# Single changes to a nanobody against a cold-shock DNA-binding protein

Target, a member of the cold-shock DNA-binding protein family (possibly one domain of it): MATGTVKWFNSTKGFGFIQPDNGGRDVFLHISAVERAGLAAPADGQKVSYEEQSGRDGRTSAEQLAYE

Starting nanobody (VHH): QVQLVESGGGLVQAGGSLRLSCAASGSLSGLVLMGWYRQAPGKQRELVAVILSDGGLWYADSVEGRSTISSDNAKNTVYLQLSSLKPEDTAVYYCNAFLKNLRRPGGYLDYWGQGTQVTVSS

The predicted pose of the binder on its target:
Amino acid sequence: MATGTVKWFNSTKGFGFIQPDNGGRDVFLHISAVERAGLAAPADGQKVSYEEQSGRDGRTSAEQLAYE
Amino acid sequence: QVQLVESGGGLVQAGGSLRLSCAASGSLSGLVLMGWYRQAPGKQRELVAVILSDGGLWYADSVEGRSTISSDNAKNTVYLQLSSLKPEDTAVYYCNAFLKNLRRPGGYLDYWGQGTQVTVSS
């Protein structure tokens, strides 16, 4: 479980980025993760919790999103 | 002010492979990401794969394990290697470049290629 703040999210493009609370690279947030969580598109500045998904090249995207 | 030219599409048998190329010309100052979208007949355009300006990668679930996005930073060219192709991968594939508008804070610029057809026969 990680926490962060939505840096920005563009609903038309279907993606945005989360700034992790513990620092490090911004985390890619695809609209499918928002939809799977049953959430409305986040506003810039929304505080969130998420799981970092391991992809082929390591952690690059957020899953199991929740708003705080 | 950016032009994107896709190539590499075509007709391929199921199980086959294709490499799509996207050559960018013009200024990429402010680049956020380059990506590939696809649109099958009667369906909405969907994001397939992304390469971020900092090197991060993302793949849609539908192509994970069967696709690789990469870039040649010296040539401003992005590639999408598709393997183990299925008839469901049949679509027009579009290259996209997404940039911050450095002259309008908070604004973005969105450039698209004309698309390249991929047809996968069973």

The site lies mainly on the target's β-strands, which expose the aromatic side chains of W8, F15, F17, F28 and H30. Around them are charged target residues, including K13, R25 and D57 in loops, R36 in a helix and R59 in a strand. In the starting design, the binder's CDR3 lies against target W8, K13 and F15, and its CDR1 also touches F15. CDR2 covers target F17, F28, H30 and the loop around D57, while the binder's framework residue D61 forms a salt bridge with target R36.

Residues are numbered sequentially along each chain, with no antibody numbering scheme, and every change is to the binder. All structures here, and every rise, fall or tie in affinity, are computed estimates rather than measurements.

1. L57T, in CDR2, leaves predicted affinity about the same as in the starting design. The binder's leucine rests against target D57, and threonine replaces that contact with a hydrogen bond to the same residue. A hydroxyl is a natural partner for an aspartate, but both groups must give up water to pair, which may be why the exchange brings no clear gain. The starting design remains the running best.

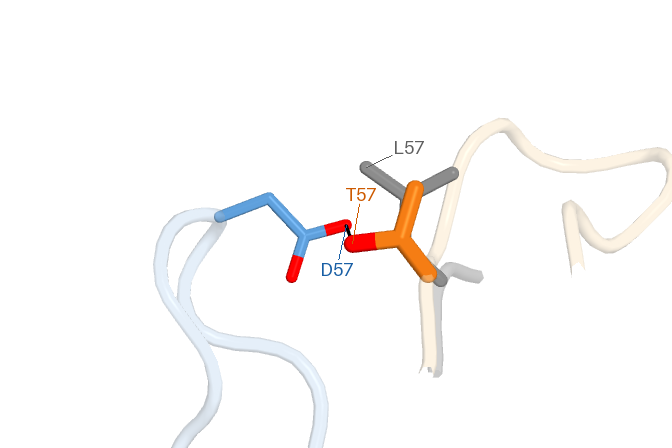
Close-up of L57T, with the old side chain in gray, the new one in orange and target D57 in blue. Here and below, any dashes link polar atoms that lie close in one sampled model; the text goes by what most predictions agree on, which may be fewer bonds.

2. D110N, in CDR3, gives lower predicted affinity. Binder D110 forms a salt bridge with target K13, and with asparagine in its place the binder cannot be positioned reliably on the target. Asparagine has nearly the same size and shape as aspartate but no charge, so the likely cause is the lost attraction to the lysine. The change is dropped.

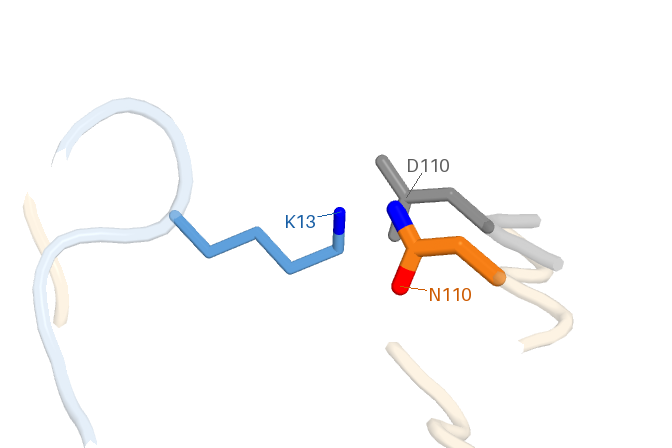
Close-up of D110N with target K13.

3. With G56R, in CDR2, predicted affinity is higher. The glycine has no lasting contact with the target, whereas the arginine lies along target R25 and T60 and hydrogen-bonds to the backbone of target D26. This brings two positive charges close together, but the added contacts appear to outweigh any repulsion from target R25. The surrounding interface also grows: binder V50 meets target F28, binder Y59 meets target R59, and the backbone of binder L57 hydrogen-bonds to that of target T60. This candidate becomes the running best.

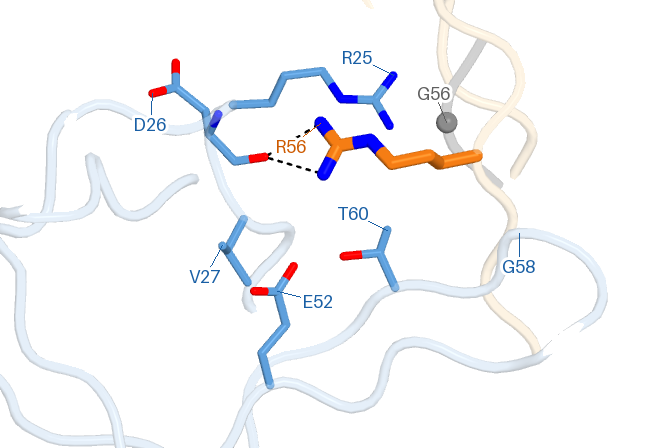
Close-up of G56R among target R25, D26, V27, E52, G58 and T60.

4. W58H, in CDR2, makes predicted affinity far lower than that of the running best. The binder's tryptophan sits against target F28 and H30, and the histidine candidate has no dependable modelled placement. Histidine keeps a flat ring but is smaller and much more polar, so it probably makes a poor cover for the nonpolar face of target F28. The running best keeps W58.

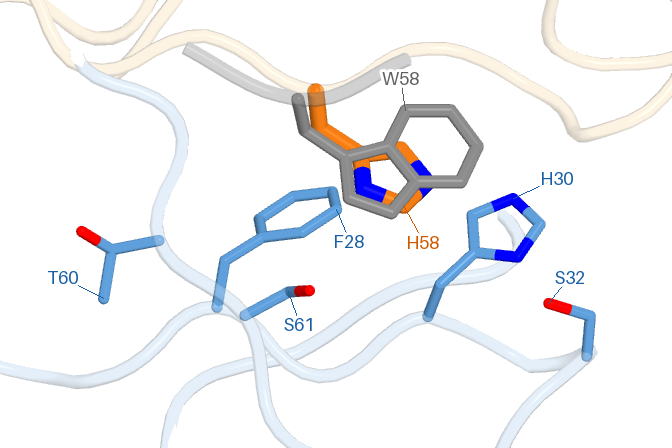
Close-up of W58H with target F28, H30, S32, T60 and S61.

5. For L33F, in CDR1, predicted affinity is much lower. Binder L33 touches target F15 within the aromatic patch, and the prediction settles on no clear arrangement once phenylalanine replaces it. Both side chains are hydrophobic, which points to shape as the problem: a broad, rigid ring may not fit where the leucine does. The change is not kept.

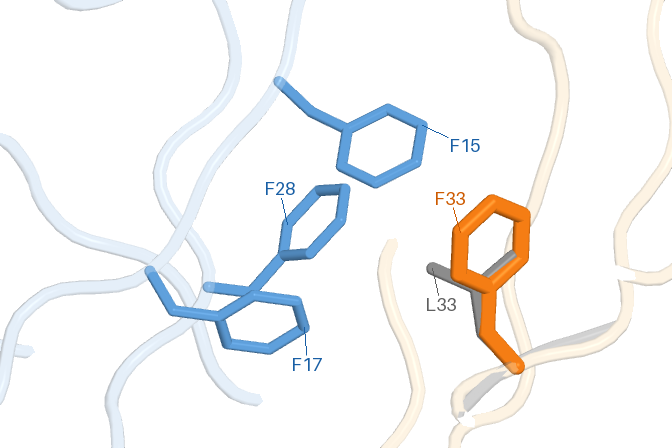
Close-up of L33F, laid onto the earlier design's pose, with target F15, F17 and F28.

6. Y108W, in CDR3, brings higher predicted affinity. The tyrosine both touches target W8 and hydrogen-bonds to it, while the tryptophan keeps the contact without the bond. Its larger ring system plausibly covers the target's tryptophan better. Elsewhere, binder V32 reaches target W8, the binder's framework residue Y37 gains a hydrogen bond to target K13, and binder L52 takes over from V50 against target F28, so some of the benefit may come from a wider adjustment of the interface. The running best now carries G56R and Y108W.

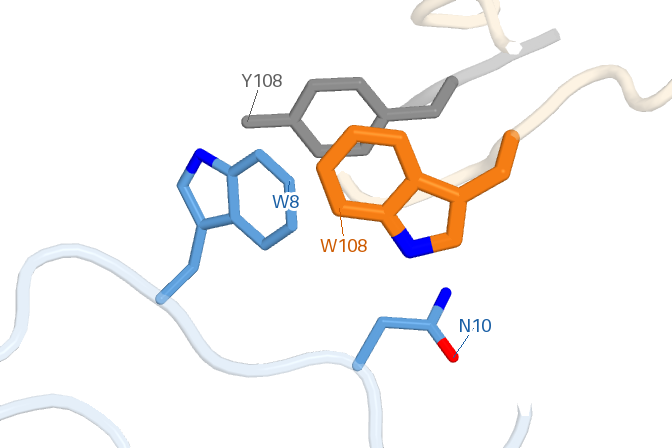
Close-up of Y108W with target W8 and N10.

7. L57I, in CDR2, leaves predicted affinity far lower. In the running best, binder L57 makes backbone-to-backbone hydrogen bonds with target G58 and T60, but the isoleucine only grazes the target stretch from D57 to T60. Binder V32 also loses target W8, binder L52 loses target F28, and binder R56 loses a hydrogen bond to target T60, although binder Y37 gains one to the backbone of target K13. Isoleucine branches close to the main chain and may disturb the backbone pairing. Branching alone is an incomplete explanation, since threonine branches at the same atom and is tolerated in candidate 1. Threonine is smaller, however, and that comparison uses a design without this pairing. L57 stays.

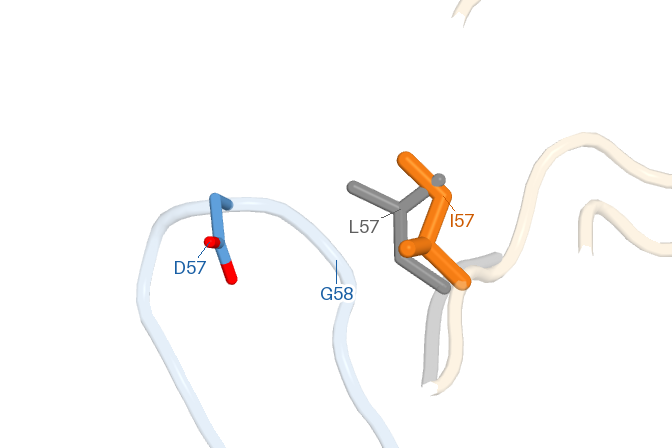
Close-up of L57I with target D57 and G58.

8. With D54R, in CDR2, predicted affinity is sharply lower. Binder D54 forms a salt bridge with target R25, and the arginine candidate yields no trustworthy model of the complex. Reversing the charge removes that bridge and adds a positive group where target R25 and binder R56 are already close. The aspartate may be part of what makes their closeness tolerable. The running best is unchanged.

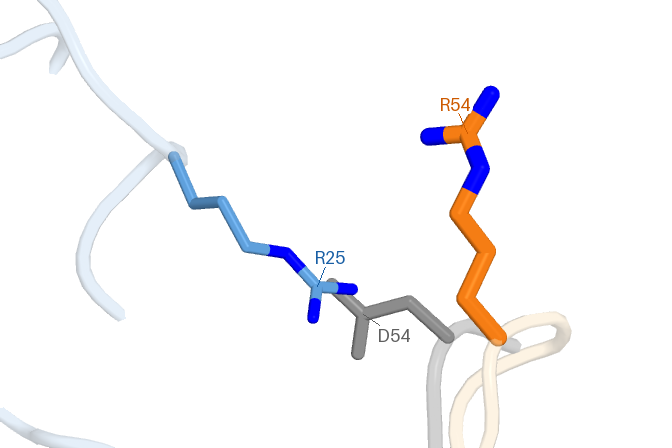
Close-up of D54R with target R25.

9. W58F, in CDR2, results in higher predicted affinity. Phenylalanine keeps the tryptophan's contacts with target F28 and H30 and adds one with target S61. The hydrogen bond from binder Y37 shifts to the backbone of target K13, and binder R56 gives up its hydrogen bond to target T60, so that bond seems dispensable. Read alongside W58H, the result suggests that this spot accepts a smaller ring as long as it is nonpolar. W58F joins G56R and Y108W in the running best.

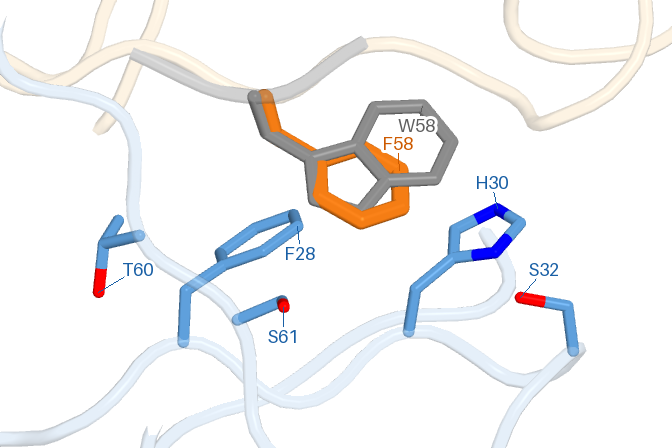
Close-up of W58F with target F28, H30, S32, T60 and S61.

10. L33F, now made in the design that also carries Y108W and W58F, again gives much lower predicted affinity. In this background the CDR1 leucine touches both F15 and F28 of the target, and with phenylalanine the binder's position is once more uncertain. The same result in two backgrounds supports the idea that the space beside these target rings suits leucine's size and shape. L33 is retained.

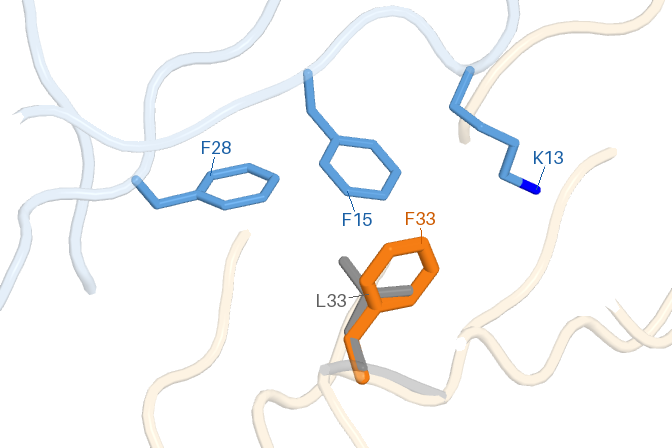
Close-up of L33F, laid onto the earlier design's pose, with target K13, F15 and F28.

11. For N96A, in CDR3, predicted affinity is far lower. The asparagine hydrogen-bonds to target K13, whereas the short, nonpolar alanine makes no consistent contact. Binder D110 also loses its close packing against that lysine, and binder V32 and F98 both come away from target W8. New contacts from binder Y37 to target K13 and from binder V50 to target F28 do not make up the difference. The asparagine may hold the lysine in a position that lets neighboring binder residues settle onto the target. The change is discarded.

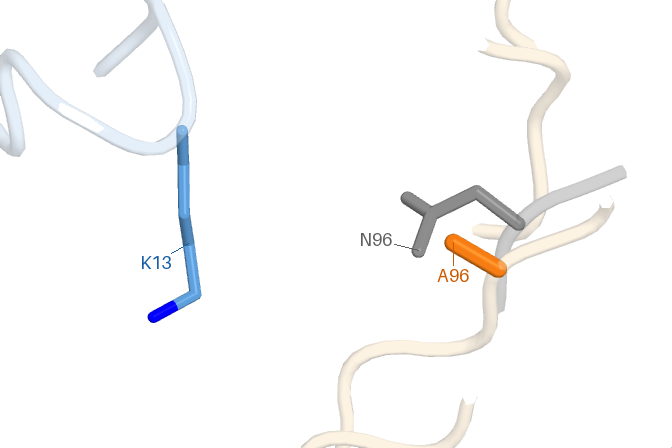
Close-up of N96A with target K13.

12. L52Y, in CDR2, produces much lower predicted affinity. Binder L52 nestles against target F17 and F28, and the tyrosine candidate cannot be placed with any certainty. Tyrosine is longer and more rigid, and its hydroxyl would need a partner if buried, so either crowding or polarity could be responsible. As at binder position 33, facing aromatic residues does not by itself make an aromatic side chain the better choice. The running best keeps L52.

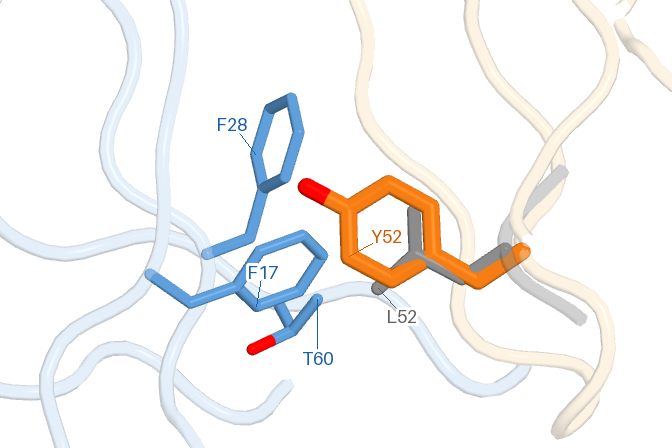
Close-up of L52Y, laid onto the earlier design's pose, with target F17, F28 and T60.

13. With D110A, in CDR3, predicted affinity is far lower. The aspartate lies against target K13 and forms a salt bridge with it, and the alanine candidate has no well-defined binding arrangement. Alanine lacks both the charge and the reach of aspartate. Together with D110N, this suggests that the target's lysine needs a negative partner at this position. D110 stays.

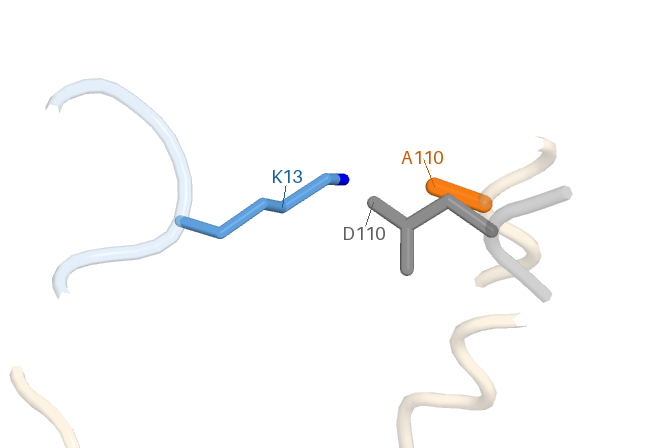
Close-up of D110A with target K13.

14. D110W, at the same CDR3 position, also makes predicted affinity much lower. The tryptophan spreads across target W8, K13 and F15, but the salt bridge is gone. Binder Y37 and W112 gain contact with target K13 and binder V50 with target F28, while binder V32 loses target W8 and binder L33 and L52 both lose target F28. Extra surface contact apparently cannot replace the charge pair, and the bulky ring may also shift the binder away from its earlier fit. The candidate is set aside.

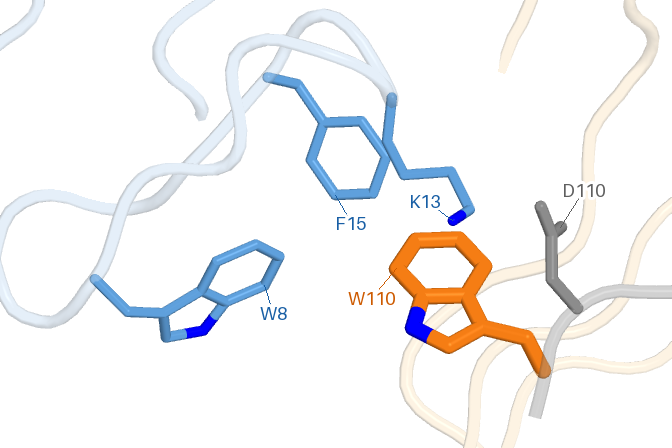
Close-up of D110W with target W8, K13 and F15.

15. V32L, in CDR1, leaves predicted affinity sharply lower. Valine touches both W8 and F17 of the target, but leucine keeps only W8. The neighboring binder residue L33 also loses target F28, which binder V50 now touches. Although leucine is just one carbon larger, its different shape seems to unsettle the way CDR1 sits on the aromatic patch. The running best keeps V32.

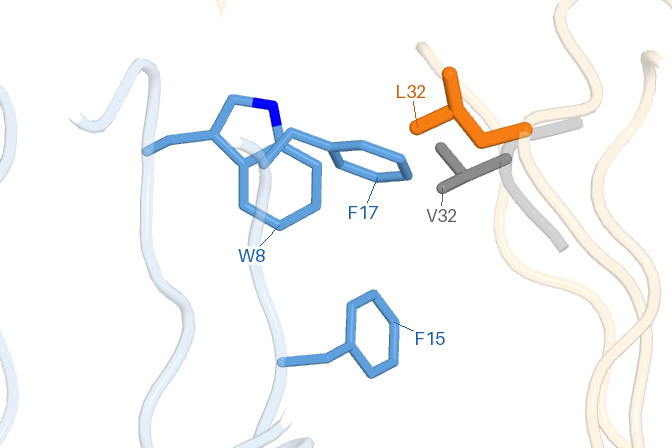
Close-up of V32L with target W8, F15 and F17.

16. R56Y, in CDR2, gives far lower predicted affinity. The binder's arginine runs along target R25 and T60 and hydrogen-bonds to the backbone of target D26, whereas no reliable complex emerges with tyrosine. Removing the positive charge next to target R25 is therefore not enough to help. Arginine's long, flexible chain probably delivers a hydrogen-bond donor to the target backbone in a way that neither glycine nor a stiff tyrosine ring can. The change is not carried forward.

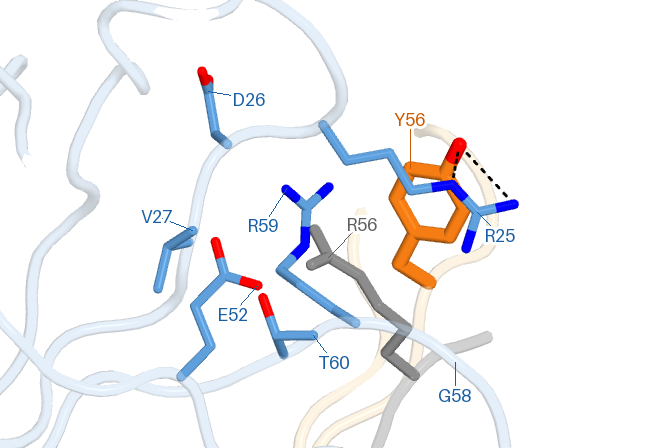
Close-up of R56Y among target R25, D26, V27, E52, G58, R59 and T60.

The best design overall is candidate 9, which carries G56R, W58F and Y108W. Its predicted affinity is far higher than that of the starting design, and its interface is modelled with confidence.

Final sequence: QVQLVESGGGLVQAGGSLRLSCAASGSLSGLVLMGWYRQAPGKQRELVAVILSDGRLFYADSVEGRSTISSDNAKNTVYLQLSSLKPEDTAVYYCNAFLKNLRRPGGWLDYWGQGTQVTVSS

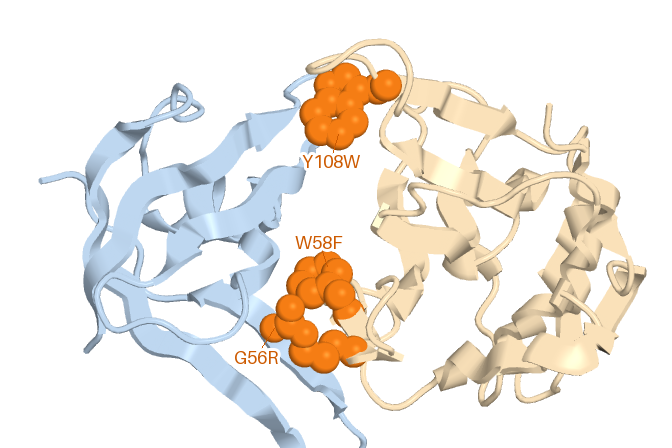
The whole final complex, with the target in pale blue, the binder in pale orange and the side chains changed by G56R, W58F and Y108W as orange spheres.

The predictions favor a binder that covers the target's aromatic patch with closely fitting hydrophobic side chains. Compact aliphatic residues suit three binder positions: V32 against target W8 and F17, L33 against target F15 and F28, and L52 against target F17 and F28. Rings suit others, with tryptophan preferred at binder position 108 beside target W8, and phenylalanine at position 58 beside target F28, H30 and S61. Binder F98 also covers target W8, K13 and F15, though no candidate tests it.

Around that patch, the predictions favor specific polar partners. Target K13 is best met by an aspartate at binder position 110 and a hydrogen-bonding asparagine at 96. Target R25 pairs with binder D54, while an arginine at binder position 56 reaches the backbone of target D26, and a leucine at 57 allows backbone pairing with target G58 and T60. The binder's framework adds salt bridges from D61 to target R36 and from E64 to target R59, whose importance is untested.

The changes to avoid, according to the predictions, are larger side chains at binder positions 32, 33 and 52, a small polar ring at 58, isoleucine at 57, tyrosine at 56, a positive charge at 54, and the loss of either the hydrogen bond at 96 or the negative charge at 110.